# Editing a nanobody against a cyanobacterial DUF3887 protein

The surface covered by the nanobody in this study lay on a DUF3887 domain-containing protein from Cyanophyceae. It joined a largely nonpolar stretch of helix to a set of strands and loops bearing several acidic side chains.

The target sequence, which may be one domain of the protein: MKPVLPLILLMLLTAPAVNIQPAQAQAETPTNDPALEALSLSPLDLNRAKNQARQFAERLNGGLQTYRAEPSMHGPSAESPYRVTEAGQLEFNFFGRAPGASNYTIETVIVVDPDTWELDMIYNGAIRPRDDSEG

The starting nanobody (VHH): QLQLVESGGGLVQAGGSMRLSCAASGTDLKGLVGWHRQAPGKQRELVARIIRKKIDYDDSVKGRFTISRDNTKNTVYLQMNSLKVEDTAVYYCAAKKGFLITDLNRFDYWGQGTQVTVSS

In silico complex, binder last:
Amino acid sequence: MKPVLPLILLMLLTAPAVNIQPAQAQAETPTNDPALEALSLSPLDLNRAKNQARQFAERLNGGLQTYRAEPSMHGPSAESPYRVTEAGQLEFNFFGRAPGASNYTIETVIVVDPDTWELDMIYNGAIRPRDDSEG
Amino acid sequence: QLQLVESGGGLVQAGGSMRLSCAASGTDLKGLVGWHRQAPGKQRELVARIIRKKIDYDDSVKGRFTISRDNTKNTVYLQMNSLKVEDTAVYYCAAKKGFLITDLNRFDYWGQGTQVTVSS
Repeated sequence: MKPVLPLILLMLLTAPAVNIQPAQAQAETPTNDPALEALSLSPLDLNRAKNQARQFAERLNGGLQTYRAEPSMHGPSAESPYRVTEAGQLEFNFFGRAPGASNYTIETVIVVDPDTWELDMIYNGAIRPRDDSEG
Repeated sequence: QLQLVESGGGLVQAGGSMRLSCAASGTDLKGLVGWHRQAPGKQRELVARIIRKKIDYDDSVKGRFTISRDNTKNTVYLQMNSLKVEDTAVYYCAAKKGFLITDLNRFDYWGQGTQVTVSS
């Protein structure tokens, strides 16, 4: 009795060669912000703060399936909606929405401490009315 | 309302030391604080400033003056060592309020000043 061996097509899965491309050094756009210079904060420090603030907002608002921050929180840190607070911390004030929504519905304000990298959520909720510039 | 009061000025011999204090009331001194001085017939000049851990000095006082902050006392100090006759001036404490945008040499609140006189 001859056993019929099925012809198994041997697909040689070549293991991907170890890619030794250097991790792309993420060159951040230089900032022209004198407050960042006075605080000795680099563009990389600002980029870290932006990403941590965005990621914190993502967790606060149910994750990426239900929340996307405005494009300025995904681009160069010099173009992000940051301010340097009176105390020398990095405040981000930005909008978010459900993916694919046409309108922003969430306002988030987060302060990042550039010495400890602790985050303080100041506000996360419905977009607040702006003050009328003509009273 | 932020109010700034300088103290610790007076007469000292050249080579001596003196510590100035800037006490705040009404709100804290967490932000940008600067010591300035104005000698007779001269414009007021920045001597030292502090924001968080960053400290900047005028070249004429580097190595002789030290600015420091004590948040528990809501006070900023200027320790002045190796005093020279040219350090004679009225010394002012100043603070900036609001977000730090572009002008880190512009201060919104000023004390009344304290006289420092260095005799030869």

On the target, the helical part comprised Pro34, Ala35, Ala38 and Leu39, with Ser40 just beyond. Arg83, Val84 and Thr85 ran along a strand into a loop at Glu86 and Ala87, followed by a strand carrying Gly88, Gln89 and Glu91. Asp113, Pro114 and Asp115 completed the site.

All structures and binding effects described here came from computation rather than experiment. Each design was made from the best one so far, called the parent, and compared with it. Residues are numbered sequentially along each chain, not by an antibody scheme.

## 1. T102G

The first edit removed the side chain of Thr102 in the binder's CDR3, the third of its recognition loops. The starting nanobody had no reliable placement on the target, so no contacts could be assigned to the threonine.

The edit was predicted to stabilize the complex greatly, and this design became the parent. Gly102 just grazed the target's Pro34. So light a contact hardly explained the gain. More likely, glycine removed obstructing bulk or allowed a backbone shape that threonine disfavors.

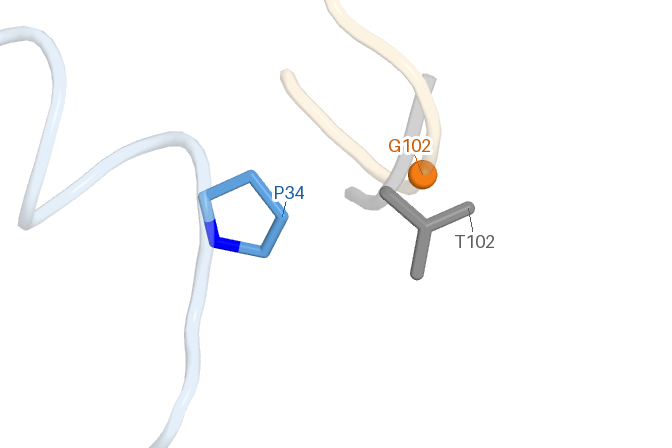
T102G near the target's Pro34, with old side chains in gray, new ones in orange and target residues in blue. In every panel, a dashed line is a polar contact in that particular model; only those that persist from model to model count as bonds in the text.

## 2. R52T

Threonine replaced Arg52 in the binder's CDR2. The arginine had rested against the target's Leu39, Ala87 and Gly88, hydrogen-bonded to the backbone of Ala87, and formed salt bridges with Asp113 and Asp115.

This was predicted to be very harmful, and the parent was kept. The variant had no dependable binding position. Threonine is short and neutral, so it probably could neither reach across these residues nor complement the two negative charges.

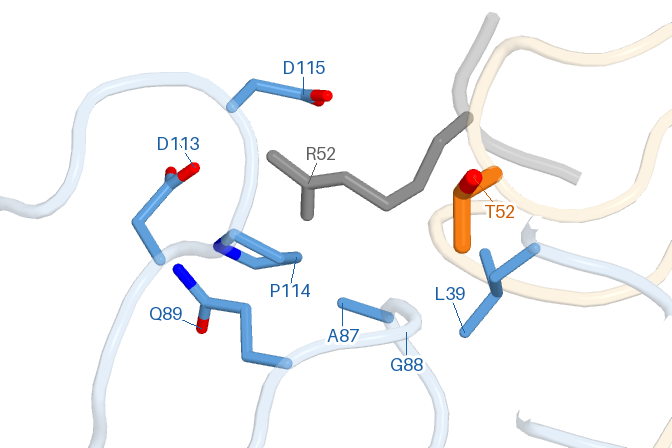
R52T laid onto the parent's pose, with target residues including Leu39, Ala87, Asp113 and Asp115.

## 3. L32Y

The binder's Leu32, in CDR1, had only brushed the target's Glu86. Here it became tyrosine.

A large destabilization was predicted, with no convincing arrangement of the two proteins, and the edit was dropped. Leucine's faint contact did not account for this. The larger ring may have disturbed packing within the nanobody itself.

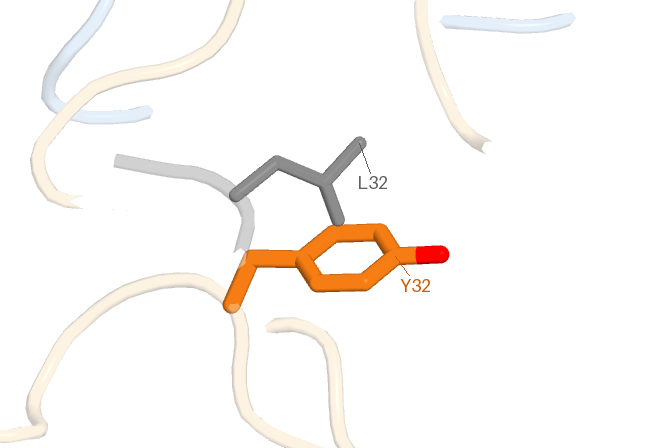
L32Y, with no target residue close enough to be drawn.

## 4. G102W

Tryptophan, the largest residue, took the place of the binder's Gly102, which had lightly touched the target's Pro34.

The edit was predicted to destabilize the complex severely, so glycine stayed. The nanobody could no longer be placed reliably. With both threonine and tryptophan faring poorly, this position appeared to need either very little bulk or glycine's backbone freedom.

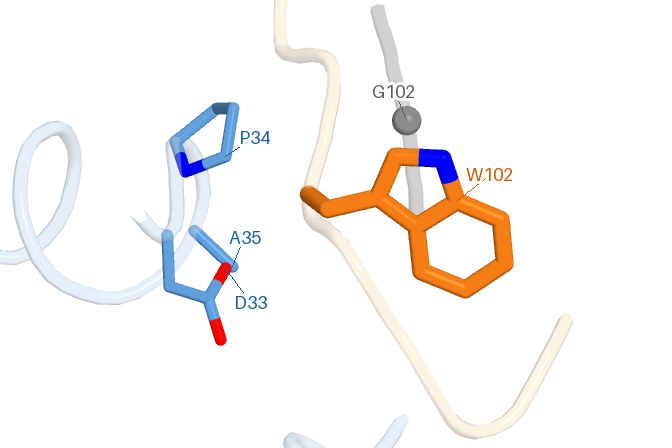
G102W laid onto the parent's pose beside the target's Asp33, Pro34 and Ala35.

## 5. D28S+I51L+K97R

This design changed a residue in each CDR of the binder. Asp28 had been in marginal contact with the target's Glu86, Ile51 had leaned on the target's Leu39, and Lys97 had lain against Glu86 and formed a salt bridge with it.

Together the edits were predicted to be helpful, and all three were carried forward. Ser28, Leu51 and Arg97 each kept the contacts of the residue they replaced, leaving the gain unexplained by contacts alone. Serine may have eased repulsion from Glu86, leucine may have fitted better, or arginine may have paired better with the carboxylate. No edit was tested alone, so none could take the credit.

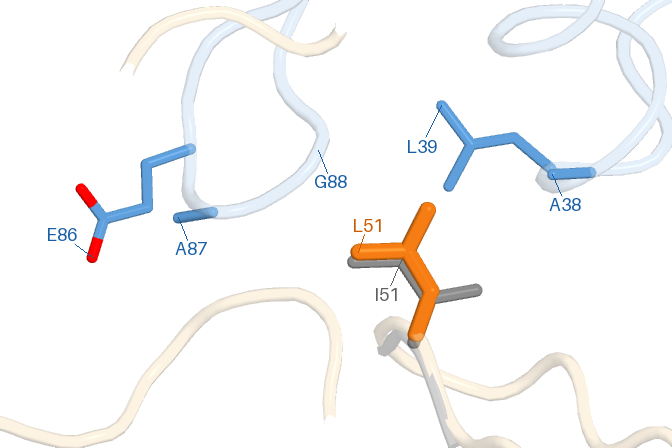
I51L with the target's Ala38, Leu39, Glu86, Ala87 and Gly88.

## 6. K96N

Asparagine replaced Lys96 near the start of the binder's CDR3. The lysine had made only glancing contact with the target's Glu86.

The change was predicted to be very harmful and was discarded. No trustworthy binding position remained, a larger effect than the old contact suggested. Lysine may have supported the loop's shape or supplied useful positive charge near an acidic surface.

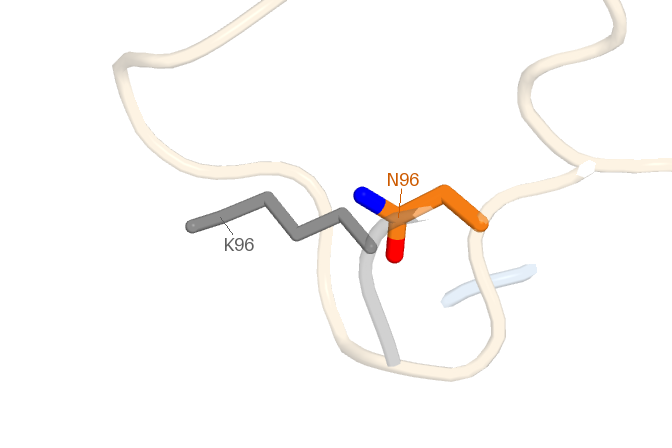
K96N, with no target residue near enough to appear.

## 7. G31A

This edit added a methyl group to the binder's Gly31, a CDR1 residue that had skimmed the target's Glu86 and Ala87.

It was predicted to destabilize the complex greatly, and the parent stood. Ala31 made a backbone-to-backbone hydrogen bond with Glu86 and sat against Ala87. The binder's Lys30 gained packing and a salt bridge with Glu86, and its Leu51 reached the target's Ala38. However, the binder's Arg97 lost both its packing and its salt bridge with Glu86, and its Arg52 stopped resting on Ala87. The new contacts apparently did not repay those losses, which showed why an edit has to be judged across the whole interface.

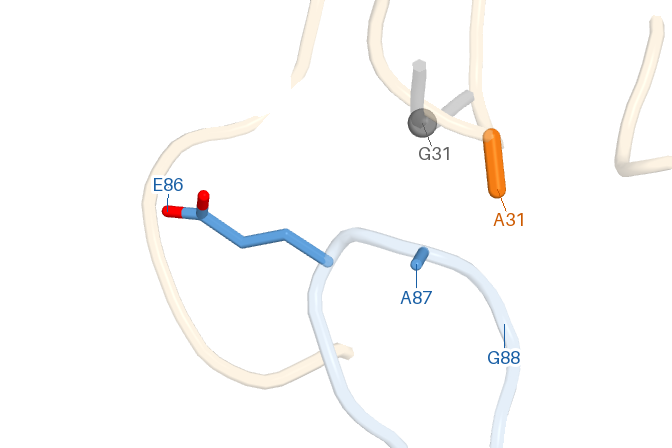
G31A beside the target's Glu86, Ala87 and Gly88.

## 8. F99V

Phe99 in the binder's CDR3 had spread across the target's Arg83, Val84, Thr85 and Glu91. It was shortened to valine.

The predicted effect was very harmful, leaving no well-defined complex, and phenylalanine was retained. Valine is also hydrophobic, but its small branched side chain probably could not cover the strands as a broad, flat ring did.

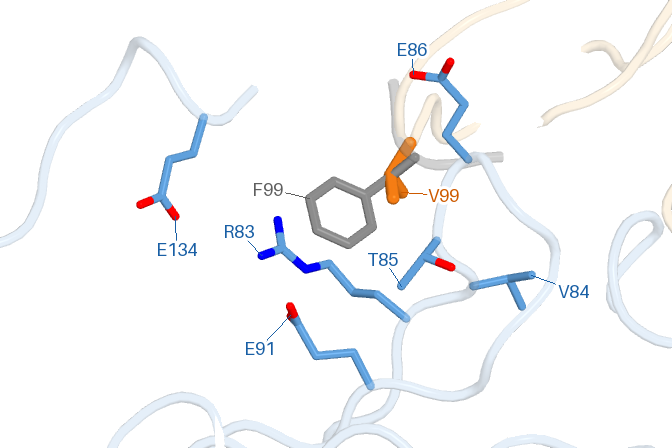
F99V laid onto the parent's pose, with target residues including Arg83, Val84, Thr85 and Glu91.

## 9. G98Y

Tyrosine replaced the binder's Gly98, a CDR3 residue whose backbone had hydrogen-bonded to the target's Glu86.

The complex was predicted to be strongly destabilized, and the edit was not kept. The nanobody's placement became uncertain. Although tyrosine has the same backbone groups, its side chain may have crowded the loop or bent it away from Glu86.

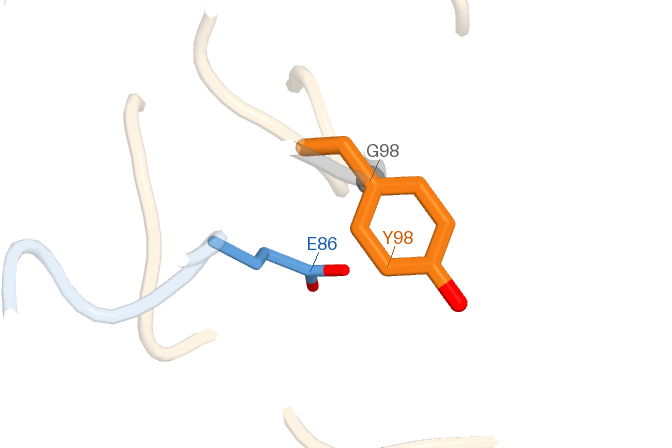
G98Y laid onto the parent's pose next to the target's Glu86.

## 10. K54V

The binder's Lys54, in CDR2, had rested against the target's Ala38. It was exchanged for valine.

This edit was predicted to be harmless but offered no clear gain, so the parent remained. Val54 lay against the target's Leu39, while the binder's Leu51 picked up contact with Ala38. The helix stayed covered, which suggested that lysine's charge was dispensable here.

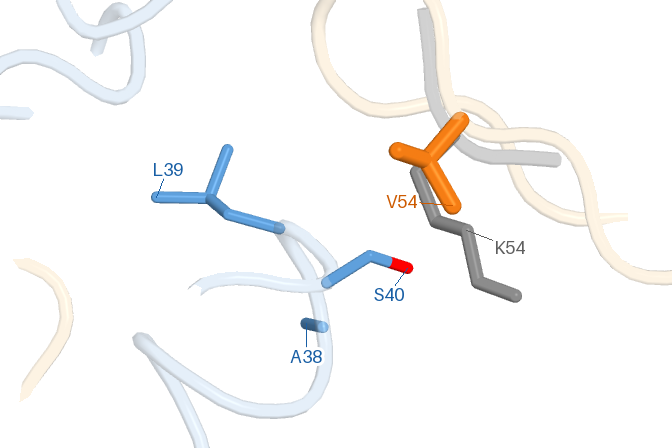
K54V with the target's Ala38, Leu39 and Ser40.

## 11. K53R

Arginine replaced the neighboring binder residue, Lys53, which had lain against the target's Asp115.

Predicted stability was essentially unchanged, and lysine was kept. Arg53 preserved the packing and added a salt bridge with Asp115. That pairing may have been worth little because the binder's Arg52 already engaged the same aspartate, and because charged groups must give up water to pair.

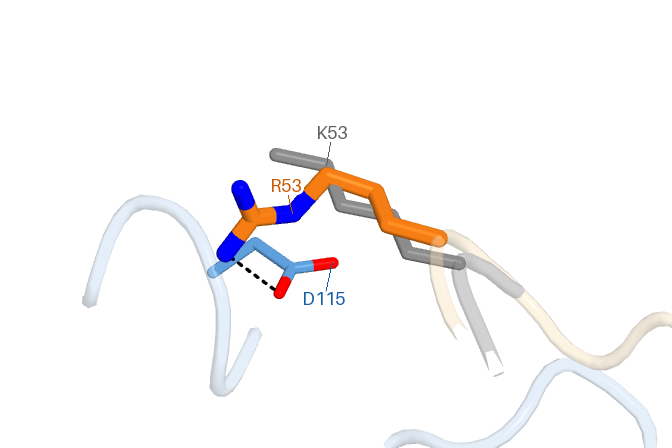
K53R beside the target's Asp115.

## 12. I101L

Ile101 in the binder's CDR3 had made no consistent contact with the target. It became its isomer, leucine.

The swap was predicted to be harmful and was set aside. Leu101 also lacked a lasting contact, so the interface offered no explanation. Isoleucine branches closer to the backbone and may have held the loop in a more suitable shape.

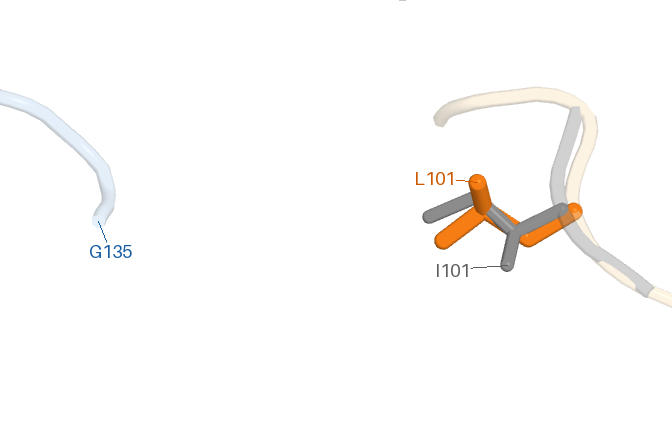
I101L with the target's Gly135.

## 13. L104M

Methionine replaced Leu104 in the binder's CDR3, where leucine had nestled against the target's Pro34 and Ala35.

The edit was predicted to stabilize the complex, and this design became the parent. Met104 kept both contacts and extended to the target's Ala38. Its longer, flexible side chain probably followed the nonpolar face of the helix more closely.

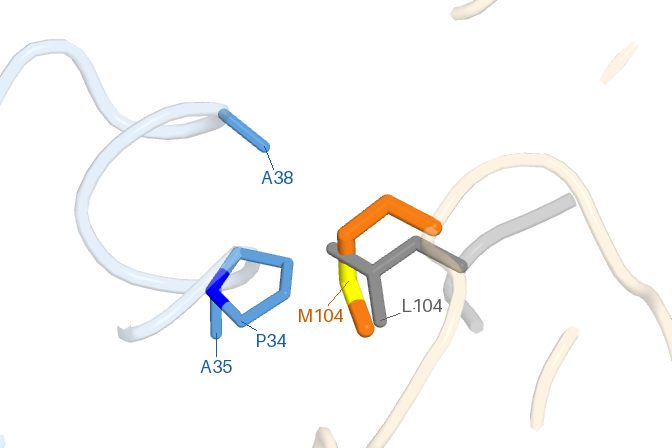
L104M with the target's Pro34, Ala35 and Ala38.

## 14. G98A

The binder's Gly98, with its backbone hydrogen bond to the target's Glu86, was changed to alanine.

This was predicted to be very harmful, and glycine stayed. As with tyrosine, no reliable binding position emerged. Since even a methyl group was enough, the position probably had no spare room or required a backbone conformation that favors glycine.

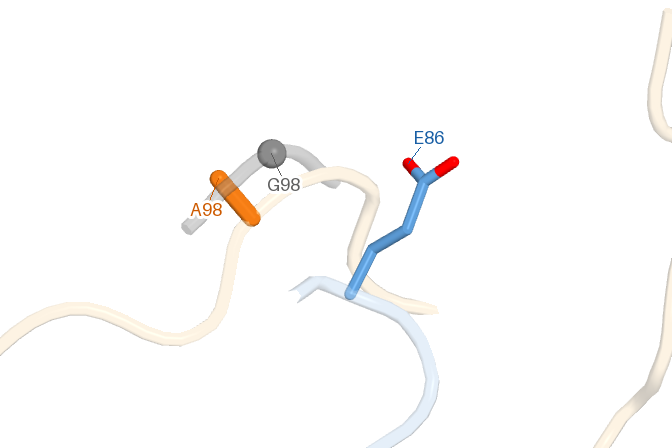
G98A near the target's Glu86.

## 15. F99D+L100S+G102W

Three residues of the binder's CDR3 changed together. In the parent, Phe99 had covered the target's Arg83, Thr85 and Glu91. Leu100 had pressed against the target's Val84 and Glu86 and shared a backbone-to-backbone hydrogen bond with Val84, while Gly102 had grazed the target's Pro34.

The combination was predicted to destabilize the complex greatly and was rejected. It gave no credible bound arrangement. Aspartate and serine probably sacrificed nonpolar packing, and aspartate may have been repelled by Glu91. However, G102W alone had been very harmful in an earlier parent, so the cost of the other two edits remained unknown.

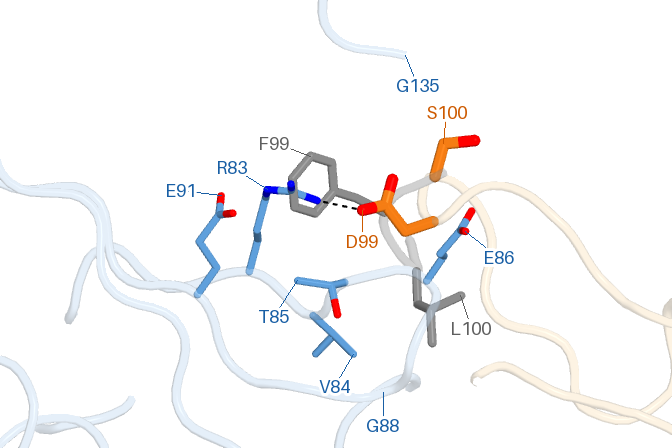
F99D+L100S with target residues including Arg83, Val84, Thr85, Glu86 and Glu91.

## The final design and the target's preferences

Design 13 was the best overall. It carried D28S+I51L+K97R+T102G+L104M and was predicted to form a far more stable complex than the starting nanobody, with a confidently modelled interface.

Its sequence: QLQLVESGGGLVQAGGSMRLSCAASGTSLKGLVGWHRQAPGKQRELVARILRKKIDYDDSVKGRFTISRDNTKNTVYLQMNSLKVEDTAVYYCAAKRGFLIGDMNRFDYWGQGTQVTVSS

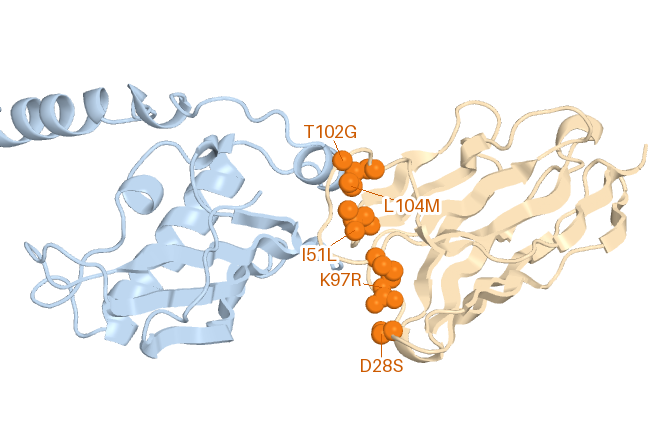
The whole final complex, with the target in pale blue, the binder in pale orange and side chains that differ from the start as orange spheres.

The predictions favored long, positively charged side chains facing the target's acidic residues. The binder's Arg52 bridged to Asp113 and Asp115, hydrogen-bonded to the backbone of Ala87 and packed against Leu39, Ala87, Gly88 and Pro114, while its Arg97 paired with Glu86.

Over the target's strands, they favored a broad ring at binder position 99, flanked by the backbone hydrogen bonds of Gly98 and Leu100. The target's helix suited nonpolar partners, with the binder's Leu51 on Leu39 and its Met104 across Pro34, Ala35 and Ala38. Binder positions 53 and 54 were more forgiving, accepting arginine and valine respectively without clear benefit.

The predictions argued against shortening the binder's Arg52 or Phe99 and against adding side chains at Gly31, Gly98 or Gly102. They also favored keeping its Leu32, Lys96 and Ile101, which had little or no contact with the target but may have helped hold the binding loops in shape.